# Design review: a nanobody against a Sphingobacterium secretion system C-terminal sorting domain-containing protein

Target sequence, possibly a single domain: MASSFPFSSTTHQYRISSVSKIDPIKDEKIITNVKVFYNPVAEQITMTFKLSKQNNVTIKVMDALGNEVLNLMNGSLEAGIQSLSFEANGKVTTGVYFVRVSSNAETVVKRISVR

Starting nanobody: QVQLVESGGALVQPGGSLRLSCAASGRTSSINTMRWYRQAPGKEREWVAYIILRSGLTLYEDSVKGRFTISRDDARNTVYLQMNSLKPEDTAVYYCAAIEISGVRPYYYWGQGTQVTVSS

The predicted pose of the binder on its target:
């Protein structure tokens, strides 16, 4: 949300007046409230997050070296709360992994540890 | 392909209850989540309730928590929305949606909607 100024006078000395600012949370982030749960018995990755607007979302799993182990989703999701479940297909074994949720230039990463 | 048919919309008085049904047919075994959305006249469509079919995990929008319950009957391939303590602001067309994830791509399937009107 853009802001504007109360007046200025054209004198030798003047100030651009300050503008009231409203910080709409929606305009700053597309992806919020990311939670990731992993069930190693079922080999399921479950996640929830919020999208502030309809947008393309990419979800991937990376290993500790940064190599992609899974490409879970790439496509458009509606605005609002998201809840999705994915099979790991034997690709998430013992170790540390990172779930990467991206939309536009915004990326959120969540760590999961599998014992 | 997945087809969704909602039913159960009606005119009801404030404080009343209503149960919506969403019958799914076609390739229902590949559905990731089932969802209820609603759209009031002149407003954007908003989420109401979600269920992840594999785990049974449910999520609710804050304004309906404690009043609405999403549930399923796997034998009938049907998802329900039990709506209690209905208020005039719950008036909307209610849509059932399903998300299938095929490969990496999400696909949305939508029902045609069922009208719920809460009015004295």

The site lay mostly on the target's strands, around Gln44 to Thr48 and Asn71 to Glu87, where hydrophobic and polar side chains mingled. Numbering is sequential along each chain and follows no antibody scheme. Plausible as they seem, all structures and binding outcomes here were computed, not measured.

## Step 1: p.Arg105Gln and p.Pro106Gly

In the binder's CDR3, Arg105 grazed target Asn74, and Pro106 rested against Met73, Gly75 and Leu77. Checked in silico, the pair looked like a major downgrade. No reliable pose emerged. Glycine may have cost the loop both packing and rigidity, though neither change was tested alone.

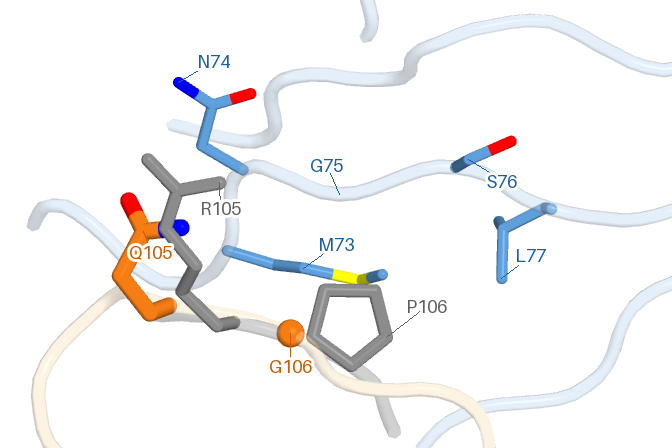
p.Arg105Gln and p.Pro106Gly, with old side chains gray, new ones orange and target Met73 to Leu77 blue. Only one of the repeated predictions is pictured each time, with dashes for its possible hydrogen bonds; some don't hold up in repeat predictions, and the text doesn't count them.

## Step 2: p.Asn32Val and p.Val104Ser

CDR1's Asn32 hydrogen-bonded to the target's Ser85 backbone. CDR3's Val104 packed against target Asn71, Leu72 and Met73 and shared a backbone hydrogen bond with Asn74. Following these changes, the complex was predicted to be far less stable. Its geometry was uncertain, but valine cannot make asparagine's side-chain bond, and serine offers little hydrophobic surface; either could have mattered.

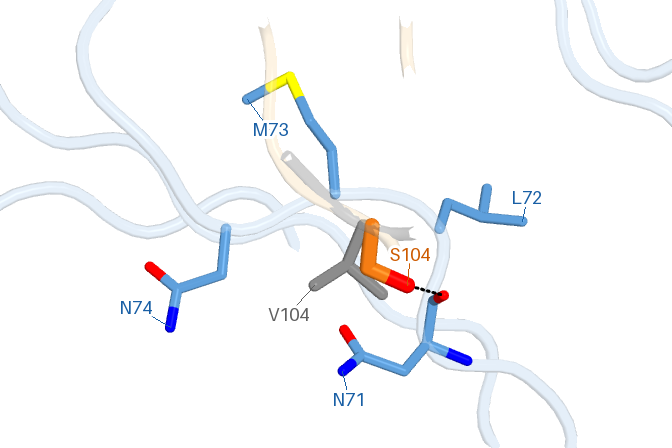
p.Val104Ser beside target Asn71 to Asn74.

## Step 3: p.Ile52Ser and p.Arg54Gln

In CDR2, Ile52 lay against target Ser83 and Leu84, while Arg54 touched Gln44 and formed a salt bridge with Glu87. This variant's predicted binding was on par with that of the working design, which was retained. Neither new residue held a contact, the pose shifted, and binder Asn32 and Tyr50 lost their hydrogen bonds to the target backbone. The contacts did not explain why this was tolerated.

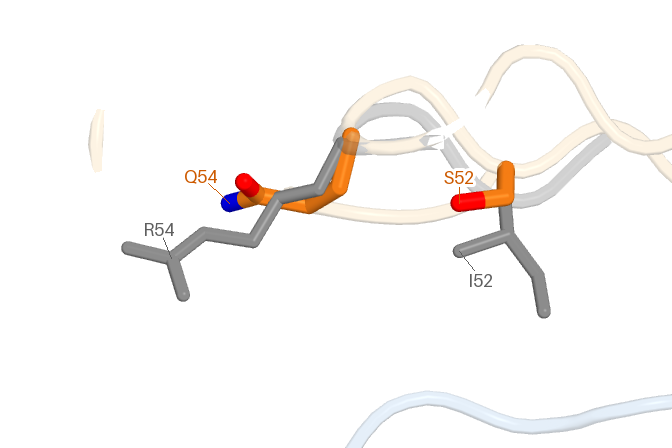
p.Ile52Ser and p.Arg54Gln, with the old binder overlaid on the new pose.

## Step 4: p.Arg54Glu and p.Gly103Tyr

Binder Arg54 paired with target Glu87, and CDR3's Gly103 brushed target Leu72. The computed effect was strongly unfavorable, and the binder could not be placed with confidence. Repulsion between the glutamates was one possible cause, and a bulky ring replacing flexible glycine another.

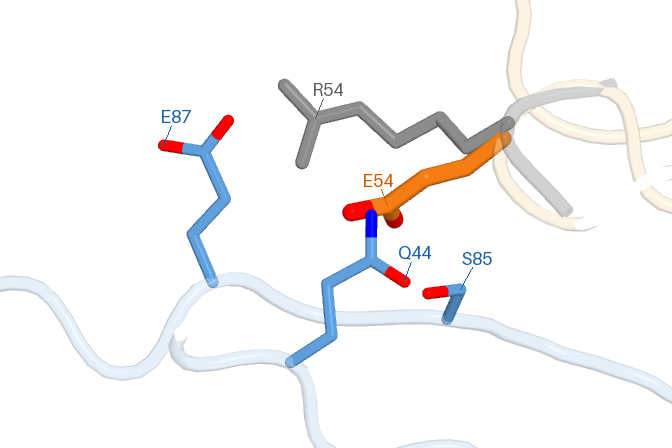
p.Arg54Glu, overlaid on the earlier pose, with target Gln44, Ser85 and Glu87.

## Step 5: p.Thr33Tyr

CDR1's Thr33 made only light contact with target Ser83 and Leu84. With tyrosine there, the binder was a much weaker predicted hit than the working design. It had no dependable pose, perhaps because the ring was too large to fit beside that strand.

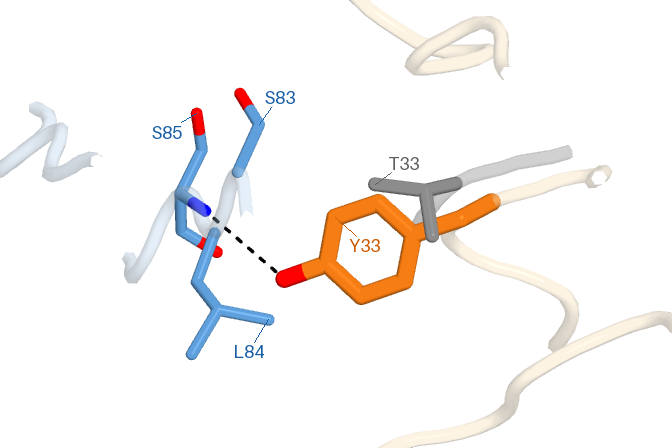
p.Thr33Tyr beside target Ser83, Leu84 and Ser85.

## Step 6: p.Thr33Gln and p.Arg54Ser

Binder Thr33 skimmed target Ser83 and Leu84, and Arg54 reached Gln44 and Glu87. In silico, replacing both looked like a downgrade. Gln33 kept the faint contacts, while Ser54 held none. Binder Asn32 lost its bond to target Ser85, and binder Tyr50 let go of Ile81. Similar losses had been tolerated in step 3, so they did not fully explain this result.

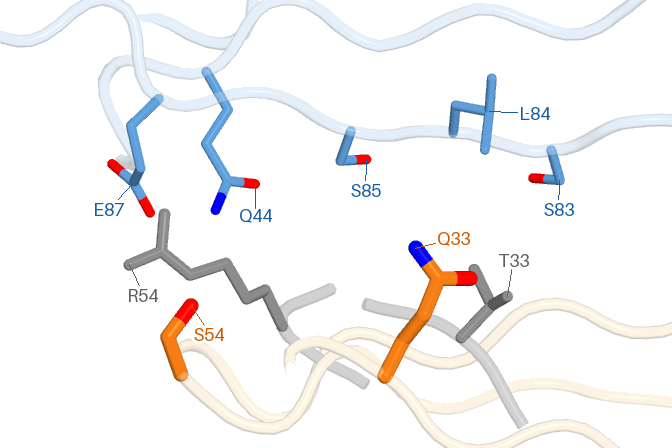
p.Thr33Gln and p.Arg54Ser with target Gln44, Ser83 to Ser85 and Glu87.

## Step 7: p.Tyr108Asn

CDR3's Tyr108 leaned on target Leu77 and Glu78 and hydrogen-bonded to the Glu78 backbone. After the change, the modelled complex was about equally stable, and the working design stood. Asn108 bonded to the backbone of target Ser76 instead, possibly offsetting the lost contacts.

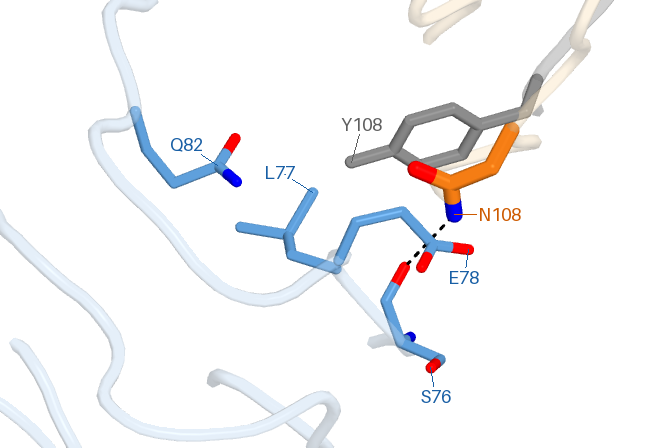
p.Tyr108Asn with target Ser76 to Glu78 and Gln82.

## Step 8: p.Arg54Val and p.Tyr108Pro

Binder Arg54 engaged target Gln44 and Glu87, and Tyr108 engaged Leu77 and Glu78. This variant's expected binding roughly matched the working design's, and it was not adopted. Val54 still touched Gln44, whereas Pro108 had no lasting contact. Neither the salt bridge nor the aromatic ring appeared essential.

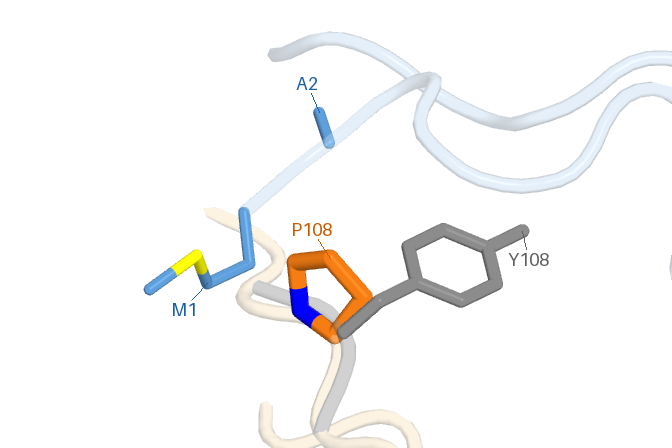
p.Tyr108Pro, with the old binder overlaid on the new pose, near target Met1 and Ala2.

## Step 9: p.Tyr108Ala

This change removed the binder ring that lay against target Leu77 and Glu78. The prediction was strongly unfavorable, with no trustworthy pose. Lost contacts were an insufficient explanation, since the proline variant had given them up too.

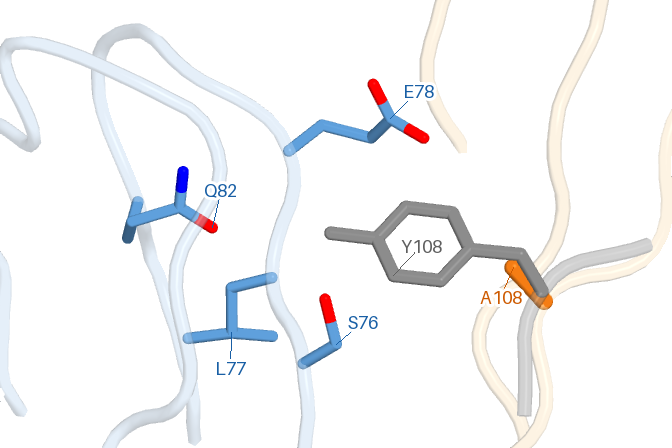
p.Tyr108Ala, overlaid on the earlier pose, with target Ser76 to Glu78 and Gln82.

## Step 10: p.Asn32Tyr

Binder Asn32 hydrogen-bonded to the backbone of target Ser85. The tyrosine variant was modelled as a far weaker hit than the working design, and its placement was unresolved. A short amide probably suited the strand's exposed backbone better than a long aromatic side chain.

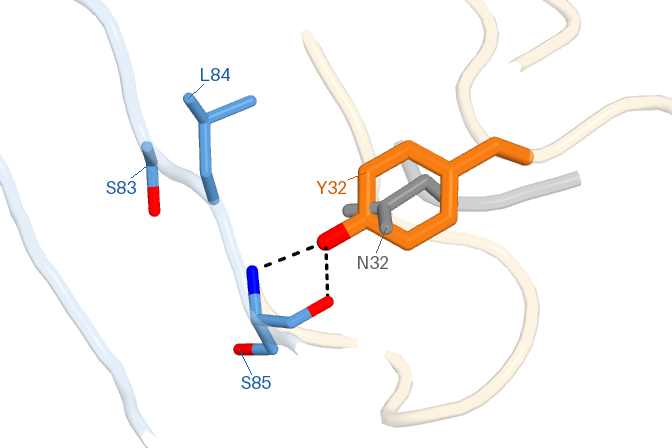
p.Asn32Tyr beside target Ser83 to Ser85.

## Step 11: p.Arg35Leu and p.Pro106Ser

CDR1's Arg35 hydrogen-bonded to target Gln82, and binder Pro106 covered Met73, Gly75 and Leu77. Following these changes, the computed complex was much less stable and lacked a convincing pose. Leucine's inability to make that bond, or the loss of proline's rigid ring, could have been responsible.

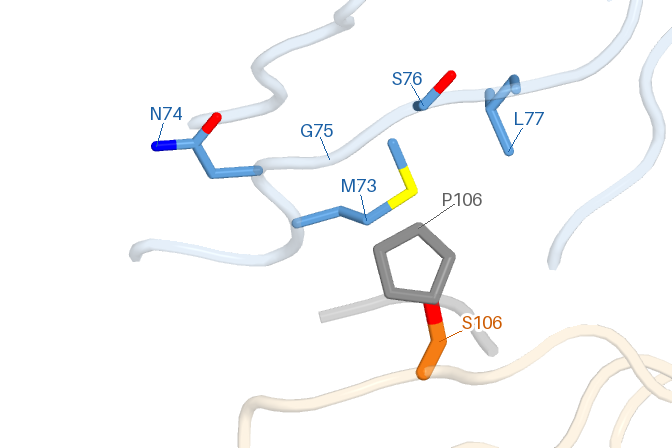
p.Pro106Ser, overlaid on the earlier pose, with target Met73 to Leu77.

## Step 12: p.Ile52Leu

Binder Ile52 sat against target Ser83 and Leu84. The leucine variant's predicted binding was stronger than the working design's, and the change was carried forward. Leu52 kept both contacts and added Ser85. Moving the branch farther from the backbone probably let the same hydrophobic volume fit the strand more closely.

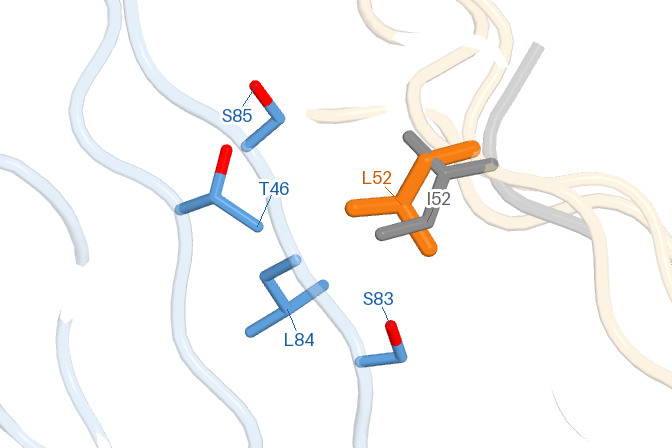
p.Ile52Leu with target Thr46 and Ser83 to Ser85.

## Step 13: p.Ser55Ala and p.Ile99Leu

CDR2's Ser55 grazed target Gln44 and Thr46, and CDR3's Ile99 had no consistent target contact. The computed effect was favorable, and both changes joined the working design. Ala55 added a light touch on target Ser85, while Leu99 reached Leu77. The new hydrophobic contact was a plausible reason, but the two contributions could not be separated.

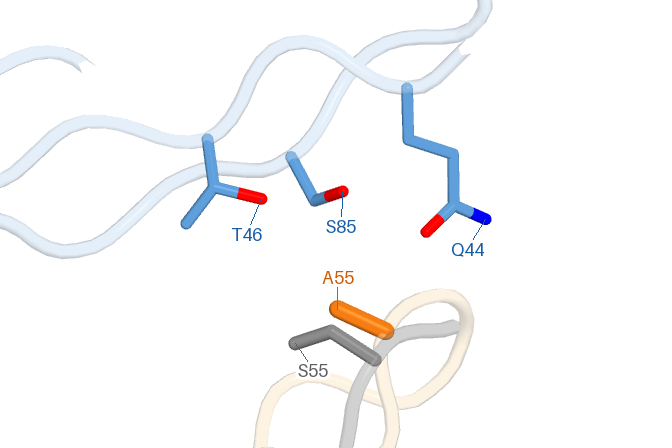
p.Ser55Ala with target Gln44, Thr46 and Ser85.

## Step 14: p.Val104Tyr

Binder Val104 nestled against target Asn71, Leu72 and Met73, with a backbone bond to Asn74. With tyrosine, the binder was a weaker predicted hit than the working design. Tyr104 kept the bond and the Asn71 contact but lost Leu72 and Met73, suggesting that compact valine fitted this hydrophobic patch better.

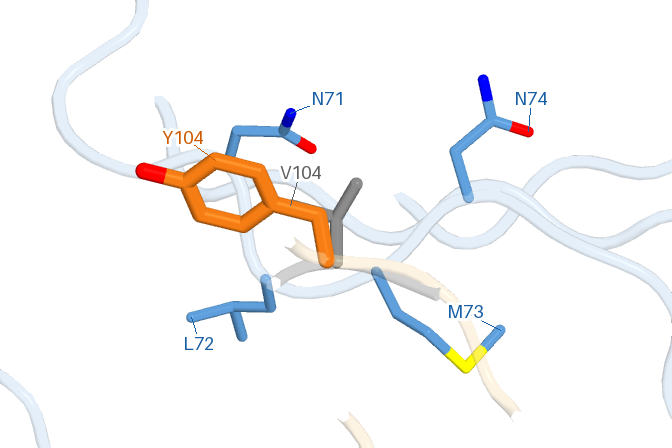
p.Val104Tyr beside target Asn71 to Asn74.

## Step 15: p.Ala55Val and p.Leu99Gly

Binder Ala55 brushed target Gln44, Thr46 and Ser85, and Leu99 met Leu77. Checked computationally, the pair looked like a severe downgrade, with no reliable pose. Valine may have crowded the strands, or glycine may have removed packing and loosened CDR3.

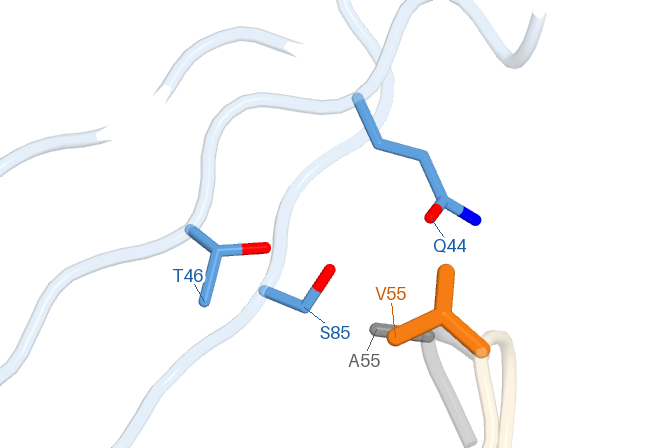
p.Ala55Val, overlaid on the earlier pose, with target Gln44, Thr46 and Ser85.

## Step 16: p.Leu57Phe and p.Tyr108Arg

CDR2's Leu57 rested on target Thr46, and binder Tyr108 on Leu77 and Glu78. With both replaced, the complex was expected to be far less stable. No clear pose was available to show whether phenylalanine's bulk or arginine's charge played a part.

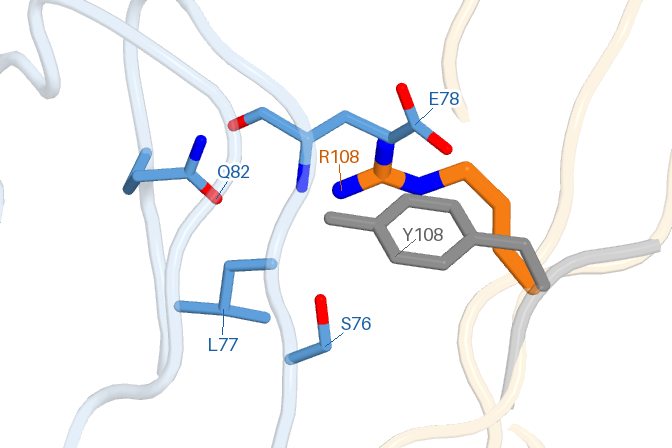
p.Tyr108Arg, overlaid on the earlier pose, with target Ser76 to Glu78 and Gln82.

## Step 17: p.Leu57Gln and p.Tyr108Ile

Again the changes fell on binder Leu57, against target Thr46, and Tyr108, against Leu77 and Glu78. This variant's modelled binding was stronger, and it became the working design.

Gln57 kept the Thr46 packing and added a hydrogen bond, while Ile108 only grazed Glu78. Binder Arg35 regained its bond to target Gln82, which had lapsed along the way. Arg54 and Ala55 gained packing against target Gln44, though Arg54 lost a backbone hydrogen bond there. An amide plausibly suited threonine's hydroxyl, but neither change was isolated.

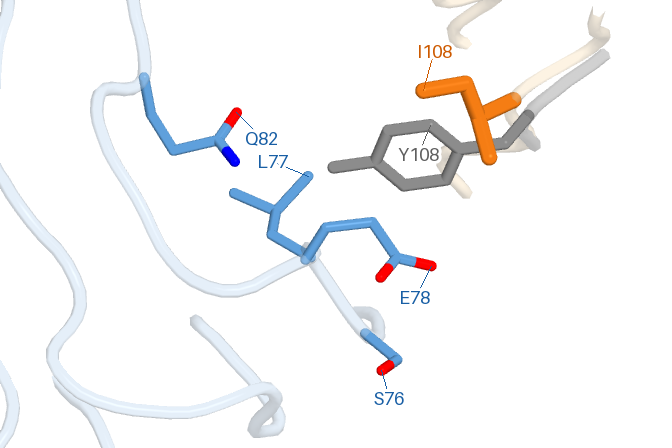
p.Tyr108Ile with target Ser76 to Glu78 and Gln82.

## Step 18: p.Asn32Leu and p.Gln57Arg

Binder Asn32 and Gln57 hydrogen-bonded to target Ser85 and Thr46, respectively. Replacing them was predicted to be highly unfavorable and left the pose uncertain. Leucine's side chain cannot hydrogen-bond, and arginine may have been too long for Thr46; either might account for the result.

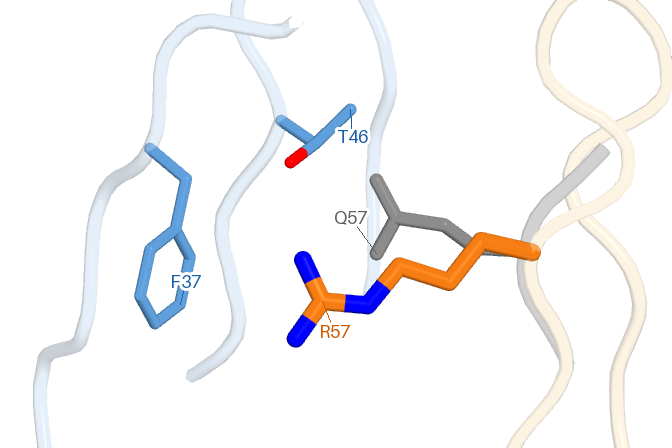
p.Gln57Arg, overlaid on the earlier pose, with target Phe37 and Thr46.

## Step 19: p.Leu59His

CDR2's Leu59 lay across target Thr48 and Ser83. The histidine variant was a much weaker computed hit than the working design. His59 traded that packing for a hydrogen bond to Ser83, and binder Arg54 and Ala55 lost their packing against Gln44. The new bond apparently could not replace the close nonpolar fit.

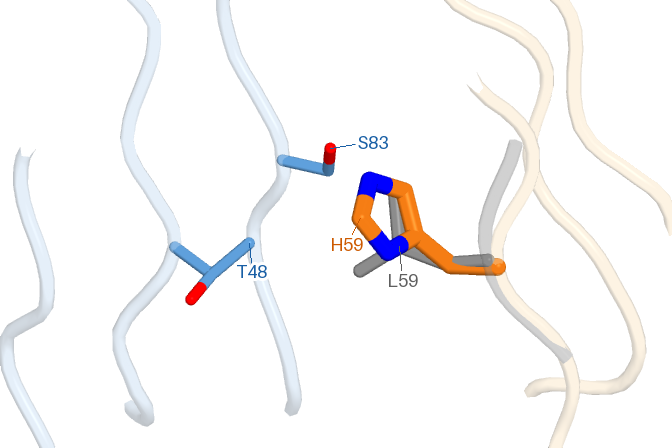
p.Leu59His with target Thr48 and Ser83.

## Final design: p.Ile52Leu, p.Ser55Ala, p.Leu57Gln, p.Ile99Leu and p.Tyr108Ile

The best design, from step 17, had a confidently modelled interface and was predicted to bind far better than the start.

Final sequence: QVQLVESGGALVQPGGSLRLSCAASGRTSSINTMRWYRQAPGKEREWVAYILLRAGQTLYEDSVKGRFTISRDDARNTVYLQMNSLKPEDTAVYYCAALEISGVRPYIYWGQGTQVTVSS

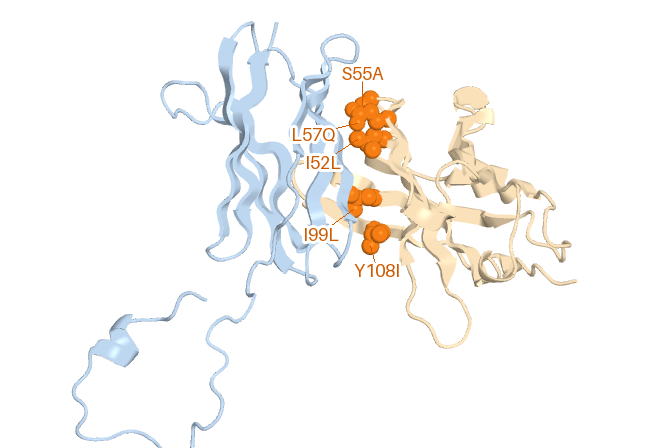
The final complex, with the target pale blue, the binder pale orange and changed side chains as orange spheres.

## What the predictions favored

The predictions favored close aliphatic packing: binder Leu52 on target Thr46 and Ser83 to Ser85, Leu59 on Thr48 and Ser83, and Val104 on Asn71 to Met73. Single changes supported each. Binder Leu99, Ile101 and Pro106 covered the target's hydrophobic Met73, Leu77 and Phe86, while the untested aromatics Trp47 and Tyr50 covered Ile81.

The favored design also placed hydrogen-bonding side chains opposite polar target groups: Asn32 at the Ser85 backbone, Arg35 at Gln82, Tyr50 at the Ile81 backbone and Gln57 at Thr46. Small Ala55 sat beside target Gln44. The Arg54 salt bridge appeared dispensable, and binder position 108 followed no simple rule.

On the binder, the predictions argued against tyrosine at 32, 33 or 104, histidine at 59 and alanine at 108. Every variant lacking Asn32 or Pro106 fared far worse, although the evidence for Pro106 came only from paired changes.